User: The target is a DUF1722 domain-containing protein from Planococcaceae.

Target sequence: MDKKRKEKERLWRTSKYEVLAHSESTYRFIQQRVNEASYDEVARWIDEAKRIEPTTGAVTNAYEHMWGYFKKKATTEERRIVFEQLHRFQHGELVEHDLWKTLYELAERYEETYLLQSTLLVPFKR

Starting nanobody, numbered sequentially along the chain: QVQLQESGGGLVQPGGSLRLSCAASGTTVSENLMGWYRQAPGKERELVASIFSSGSTSYAESVEGRFTISRDNVKNTLYLQMNSLKPEDTAMYYCRDFRTSSWGQGTQVTVSS

Computed backbone of the complex, before any changes:
Amino acid sequence: MDKKRKEKERLWRTSKYEVLAHSESTYRFIQQRVNEASYDEVARWIDEAKRIEPTTGAVTNAYEHMWGYFKKKATTEERRIVFEQLHRFQHGELVEHDLWKTLYELAERYEETYLLQSTLLVPFKR
Amino acid sequence: QVQLQESGGGLVQPGGSLRLSCAASGTTVSENLMGWYRQAPGKERELVASIFSSGSTSYAESVEGRFTISRDNVKNTLYLQMNSLKPEDTAMYYCRDFRTSSWGQGTQVTVSS
């Protein structure tokens, strides 16, 4: 019982930014209900969210949320790098993979363990 | 598995230049966030320069405009060009691969008048 609730909480915690990158409305739906829902319901909602085609706006929103973990500690040059890459993505010069790679490298630099466990960033770990 | 070997340190007068090298194996310098740290006696290690896999670079304020990080992907080698050296730059300099948290042995830079 306690183990199942902890597994559900970890599932949502690690998946929330991937869900946000696909759909803000689905992110808010799950966030409002996660405490009451079963593990299987949350897993199903996450899988459904991941089938929604990401828009530039949704990716931008998730990227900026994750950047928030670095705002107070990143250097001026690191901030410039982050937002230049966002600009290039918004103009079709980069793909979302490039954005997640940069956030992953910052998470390594600053040892942001919460973000390093995110499903968006885990694929970059070795 | 990852091995980093720094070289190019030495004794130099203020205003001089040095170029540090970091030969890497077990990692690919172009695919990872790489950096140069330094540690002066009695101080903590500090990051002085980094290069993202994208090629974007970042510098500590104390070295901006004087130091340049670069890489040679064919030689799998990271570089730090240090110009206009000051006594405050005296330290052991270390190369780092952030993905694996690997460090090199370090190379001593001494700037003395």

Model: All structures and binding outcomes here are computational estimates, and none has been measured.

User: Does leucine in place of the nanobody's Phe52 tend to improve or spoil binding?

Model: It is predicted to spoil it badly. In the parent, the best design so far, this CDR2 ring rests against target Glu78, Ile81, Glu105 and Leu106. With leucine, no reliable bound arrangement emerges. A smaller, branched side chain may be unable to cover that patch.

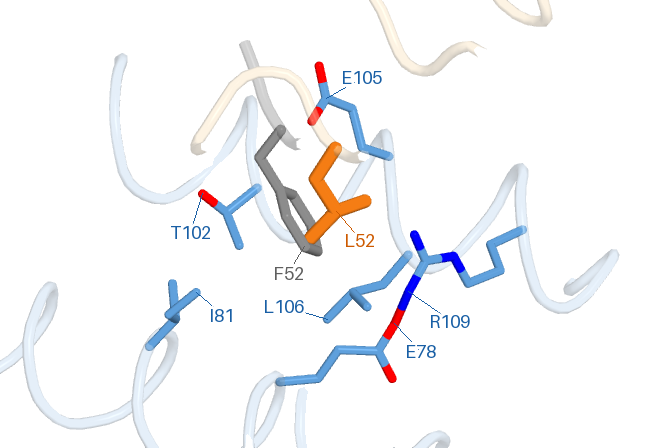
Leucine (orange) in place of Phe52 (gray), with target residues including Ile81, Glu105 and Leu106 in blue. Throughout, dashed lines are the polar contacts of just the one model drawn; the description keeps to bonds found in a majority of the models.

User: Is lysine in place of Asn32 a gain or a loss?

Model: A large predicted loss. This CDR1 asparagine only grazes target Glu105, yet the lysine variant has no dependable docking position. So slight a contact doesn't explain the result.

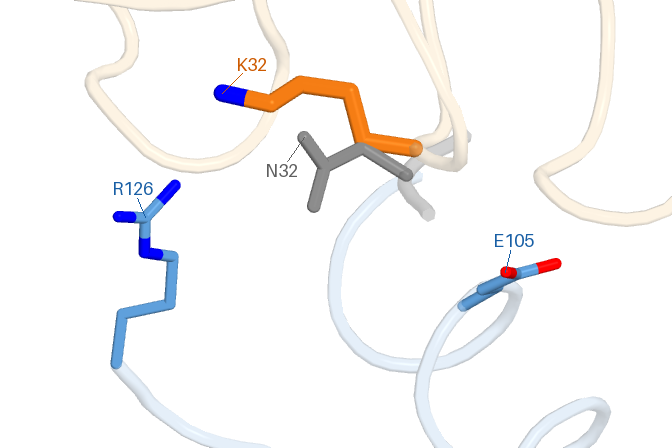
Lysine in place of Asn32, with target Glu105 and Arg126.

User: How does proline in place of Arg96 affect the bound state?

Model: The modelled bound state is strongly destabilised, and its geometry becomes uncertain. Arg96, in CDR3, has no lasting contact with the target, so the cause may be indirect. Proline restricts the backbone and lacks an amide hydrogen, which could distort the base of the loop.

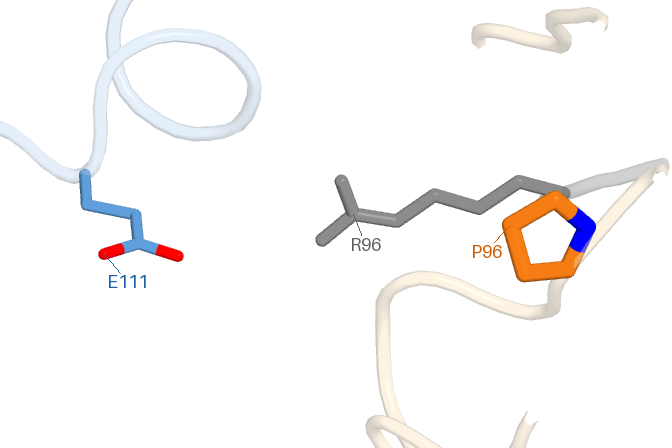
Proline in place of Arg96, overlaid on the parent's pose, with target Glu111.

User: With isoleucine in place of Phe52, is the variant a poorer binder than the parent?

Model: Yes, a far poorer one in the prediction. The ring's packing against target Glu78, Ile81, Glu105 and Leu106 gives way to an unsettled complex. Isoleucine is hydrophobic, like leucine, so hydrophobicity alone seems insufficient here.

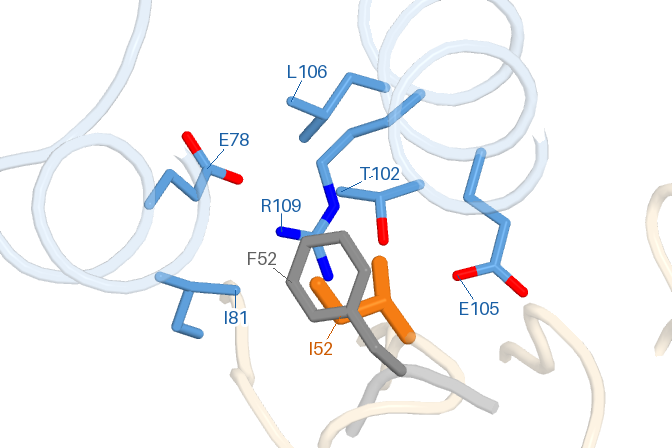
Isoleucine in place of Phe52, with target Glu78, Ile81, Glu105 and Leu106.

User: Does valine in place of Ser56 help or hurt binding?

Model: It is expected to hurt. The CDR2 serine touches target Ile81, and valine touches both Ile81 and Glu77. Elsewhere, nanobody Leu33 gains contact with target Arg109, Phe98 meets target Glu108, and Glu64 no longer sits near the like charge of target Glu77. But Phe52 loses target Ile81, which may outweigh those gains. The parent stays.

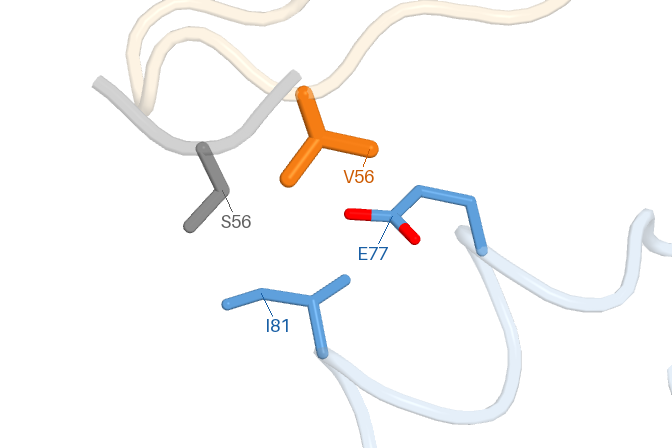
Valine in place of Ser56, with target Glu77 and Ile81.

User: Is arginine in place of Tyr59 a gain or a loss?

Model: A predicted gain, and this variant becomes the parent. The CDR2 tyrosine hardly reaches target Glu77, whereas arginine lies against it, forms a salt bridge with it and adds a backbone hydrogen bond. Nanobody Leu33 also picks up target Arg109. A long, positive side chain seems well matched to this acidic spot.

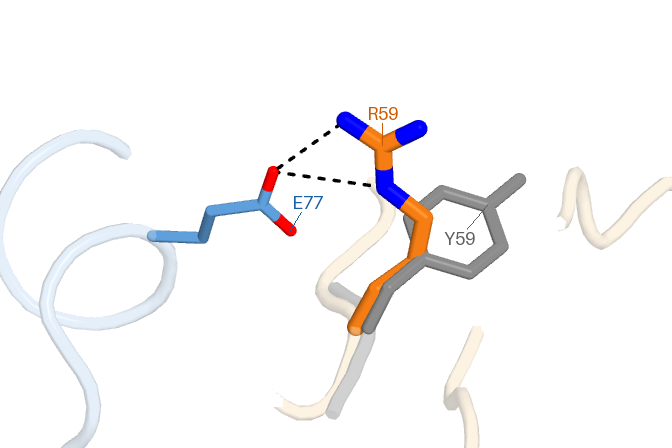
Arginine in place of Tyr59, with target Glu77.

User: What does glutamate in place of Arg99 do to the bound state?

Model: It is computed to destabilise it greatly. The CDR3 arginine lies against target Arg126. Glutamate keeps that contact and hydrogen-bonds to target Tyr104 and the backbone of Arg126, but it brings its negative charge close to target Glu108. Nanobody Leu33 also loses target Arg109. The repulsion and lost packing plausibly cost more than the new bonds return.

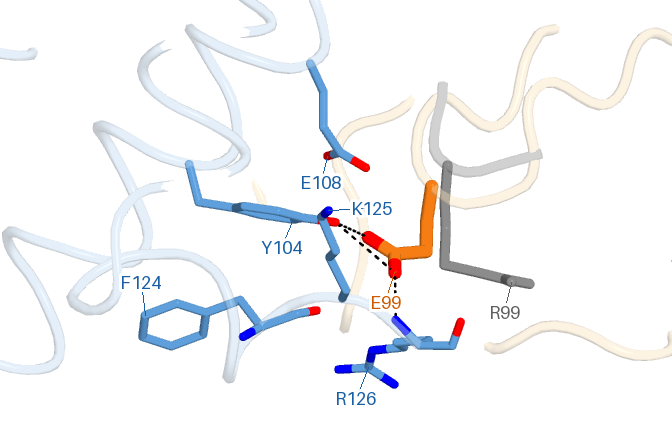
Glutamate in place of Arg99, with target Tyr104, Glu108 and Arg126.

User: Does serine in place of Leu33 make a poorer binder than the parent?

Model: Yes, much poorer by prediction. This CDR1 leucine leans on target Glu105 and Arg109, and the serine variant finds no convincing fit. Both target side chains have nonpolar stems beneath their charged tips, which a small, polar serine probably cannot cover.

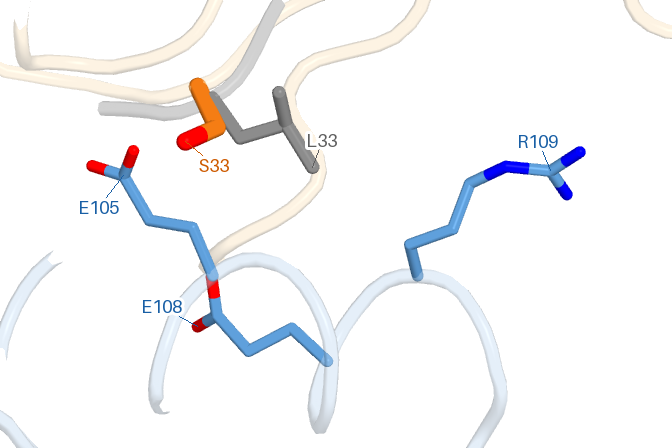
Serine in place of Leu33, overlaid on the parent's pose, with target Glu105, Glu108 and Arg109.

User: Does tyrosine in place of Phe52 improve or spoil binding?

Model: It spoils predicted binding severely. The parent's ring sits against target Ile81, Glu105 and Leu106, but with one added hydroxyl the complex cannot be placed with confidence. The site may lack room for that group, or a hydrogen-bond partner for it.

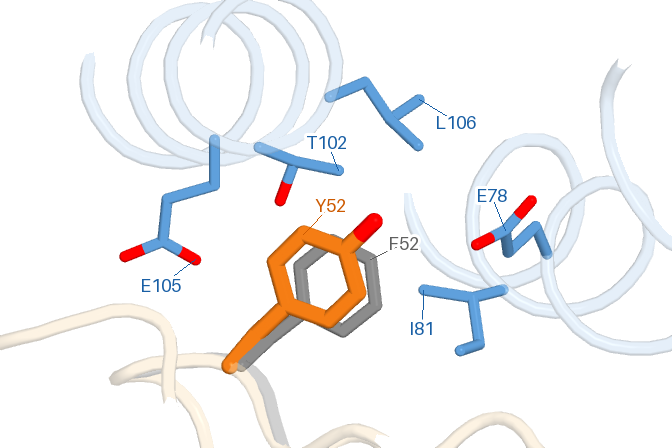
Tyrosine in place of Phe52, overlaid on the parent's pose, with target Ile81, Glu105 and Leu106.

User: And arginine in place of Phe52, gain or loss?

Model: A heavy loss in the model, with no trustworthy bound structure. Although target glutamates lie nearby, phenylalanine's partners include the hydrophobic Ile81 and Leu106. A flexible, charged side chain is likely a poor substitute against them.

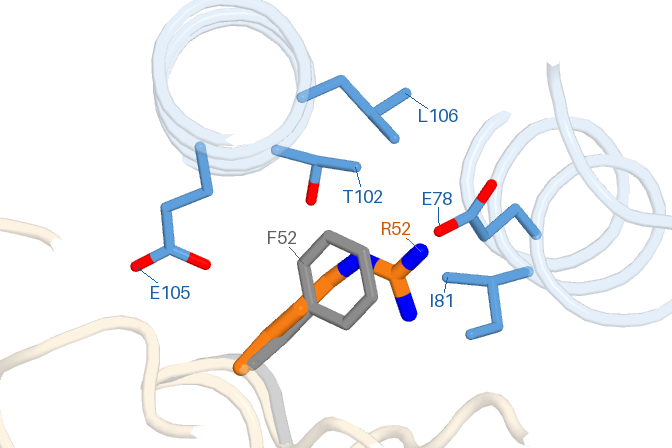
Arginine in place of Phe52, overlaid on the parent's pose, with target Glu78, Ile81, Glu105 and Leu106.

User: How does the bound state respond to alanine in place of Ser58?

Model: It is predicted to be stabilised, so the mutation joins Arg59 in the parent. The CDR2 serine hydrogen-bonds to target Thr75, and alanine gives that up to pack against target Glu77. Perhaps the bond is worth little, since water can supply a similar one, and a methyl group sits more comfortably here.

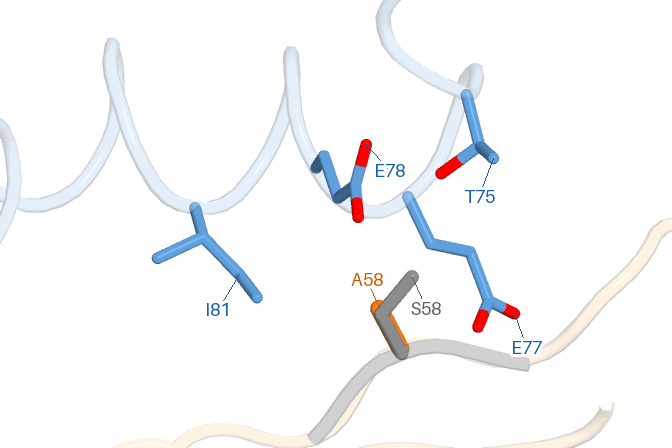
Alanine in place of Ser58, with target Thr75 and Glu77.

User: With tyrosine in place of Arg99, is the variant poorer than the parent?

Model: No, it is predicted to be about equivalent. Arginine rests on target Arg126, while tyrosine covers both Lys125 and Arg126 and hydrogen-bonds to the latter's backbone. Nanobody Asn32 also gains a hydrogen bond to target Arg126. These contacts at the very end of the target chain may simply contribute little. The parent keeps Arg99.

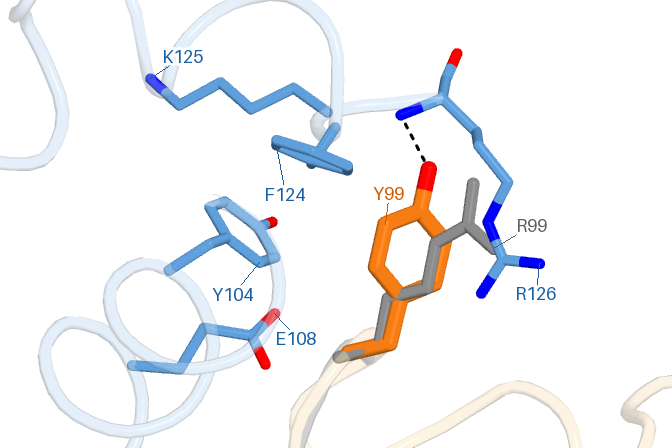
Tyrosine in place of Arg99, with target Lys125 and Arg126.

User: Is binding improved or spoiled by isoleucine in place of Ser53?

Model: Badly spoiled, according to the prediction. This CDR2 serine hydrogen-bonds to target Glu105 through both its backbone and its hydroxyl. Isoleucine keeps the backbone bond, but its side chain can only press against the glutamate. Nanobody Glu31 also loses its backbone hydrogen bond to target Lys101, while Ala58 gains contact with target Glu78. Depriving a carboxylate of its hydroxyl partner is probably costly.

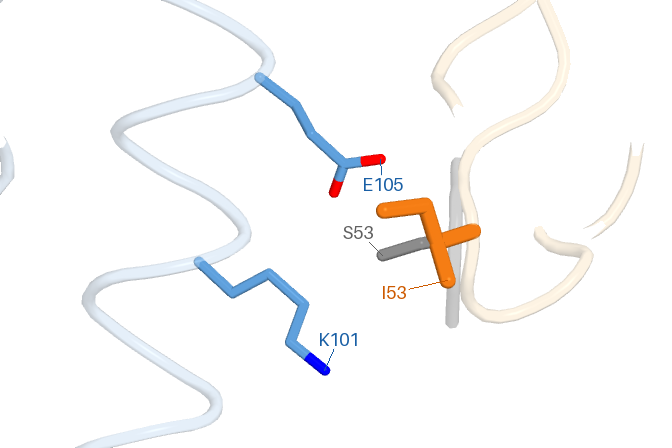
Isoleucine in place of Ser53, with target Lys101 and Glu105.

User: Would leucine in place of Ser56 be a gain or a loss?

Model: A computed gain, carried forward with Ala58 and Arg59. Serine touches only target Ile81, while leucine extends along the helix to Glu84 and Gln85 as well. Nanobody Thr57 gains a backbone hydrogen bond to target Arg80, and Phe98 meets target Glu108. Valine's loss in an earlier parent suggests that shape matters: leucine branches farther from the backbone and reaches surface that valine cannot.

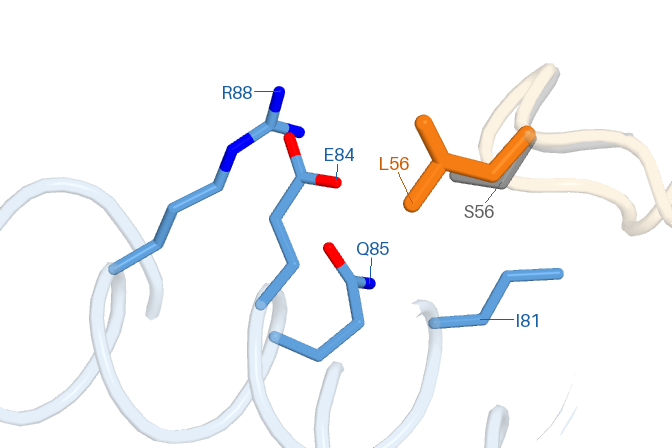
Leucine in place of Ser56, with target Ile81, Glu84 and Gln85.

User: What is the impact on the bound state of restoring tyrosine in place of Arg59?

Model: The predicted complex is sharply destabilised. Tyrosine retains the backbone hydrogen bond to target Glu77 but loses arginine's salt bridge and packing, and nanobody Leu33 parts from target Arg109. This suggests that the benefit comes from the arginine side chain, even with Leu56 and Ala58 present. Arg59 stays.

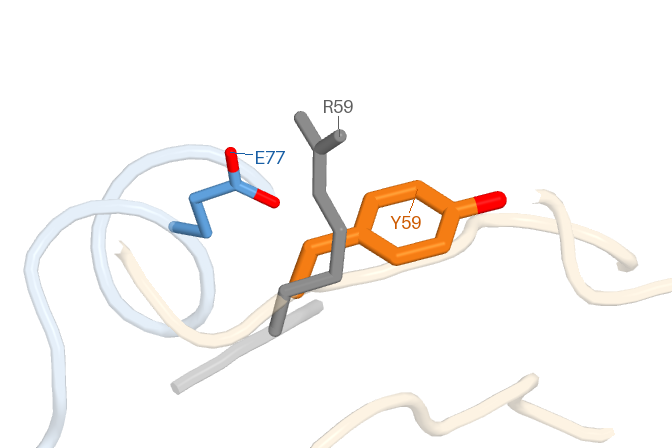
Tyrosine in place of Arg59, with target Glu77.

User: Now that the parent has Leu56, does tyrosine in place of Arg99 give a poorer binder?

Model: No, the expected binding is again about the same. Tyrosine removes the pairing of positive charges with target Arg126, packs against Lys125 and Arg126, and bonds to the backbone of Arg126. Nanobody Thr57, however, loses its backbone hydrogen bond to target Arg80. The changes may offset each other, and the parent is unchanged.

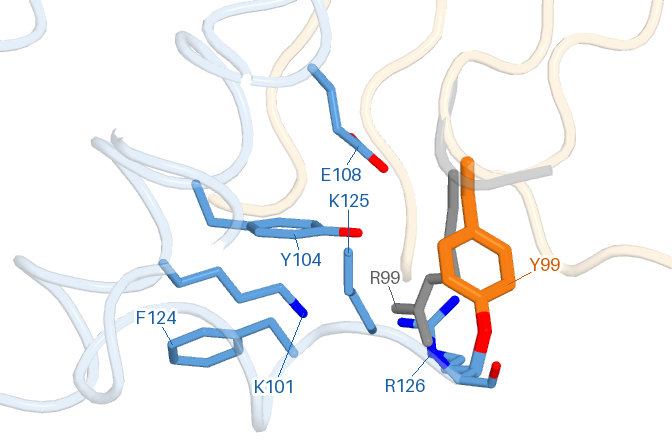
Tyrosine in place of Arg99 in the Leu56 parent, with target Lys125 and Arg126.

User: Does valine in place of Phe52 tend to improve or spoil binding?

Model: It is predicted to spoil it drastically. The ring's contacts with target Ile81, Glu105 and Leu106 are replaced by no well-defined binding mode, and valine is probably too short to span them. Together with leucine, isoleucine, tyrosine and arginine, this points to a site that needs a flat, wholly nonpolar ring.

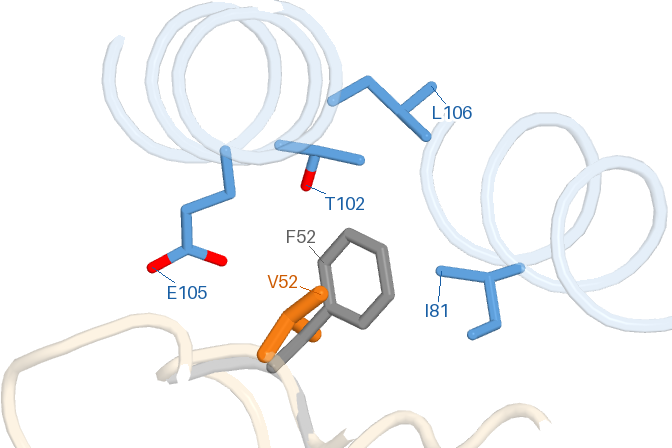
Valine in place of Phe52, overlaid on the parent's pose, with target Ile81, Glu105 and Leu106.

User: Which design is best overall?

Model: The one with leucine in place of Ser56, alanine in place of Ser58 and arginine in place of Tyr59, all in CDR2. It is predicted to bind far better than the starting nanobody, and its interface is modelled with confidence.

Its sequence: QVQLQESGGGLVQPGGSLRLSCAASGTTVSENLMGWYRQAPGKERELVASIFSSGLTARAESVEGRFTISRDNVKNTLYLQMNSLKPEDTAMYYCRDFRTSSWGQGTQVTVSS

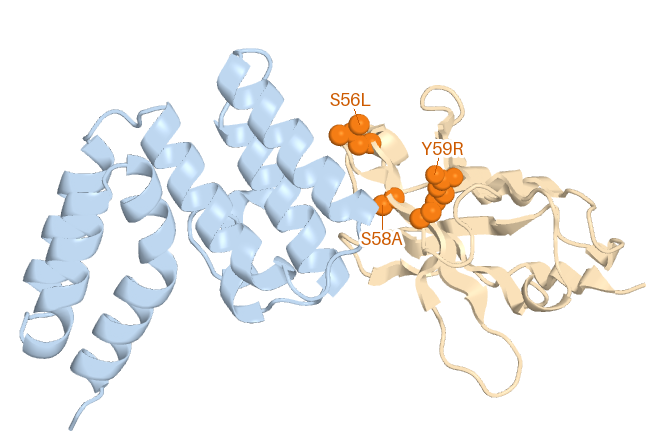
The whole final complex, with the target pale blue, the nanobody pale orange and the side chains that differ from the start as orange spheres.

User: What does this target want from a binder?

Model: The predictions favor a binder that covers two helical stretches of the target, around Glu77 to Gln85 and Lys101 to Arg109. Nanobody Phe52 bridges them at target Ile81, Glu105 and Leu106, and none of its tested replacements is tolerated.

Along the first stretch, they favor leucine at nanobody position 56 to reach target Ile81, Glu84 and Gln85, a small nonpolar alanine at 58, and a positive arginine at 59 to pair with target Glu77. Along the second, they favor serine at 53 to hydrogen-bond to target Glu105, and hydrophobic leucine at 33 against target Glu105 and Arg109. Nanobody Leu47 and Phe98 also pack against Arg109, though neither is tested by mutation. Position 99 accepts arginine or tyrosine about equally.

The predictions argue against negative charge at nanobody position 99 near target Glu108, valine at 56, isoleucine at 53 and serine at 33. They also disfavor lysine at 32 and proline at 96, even though the original residues there have little or no contact with the target.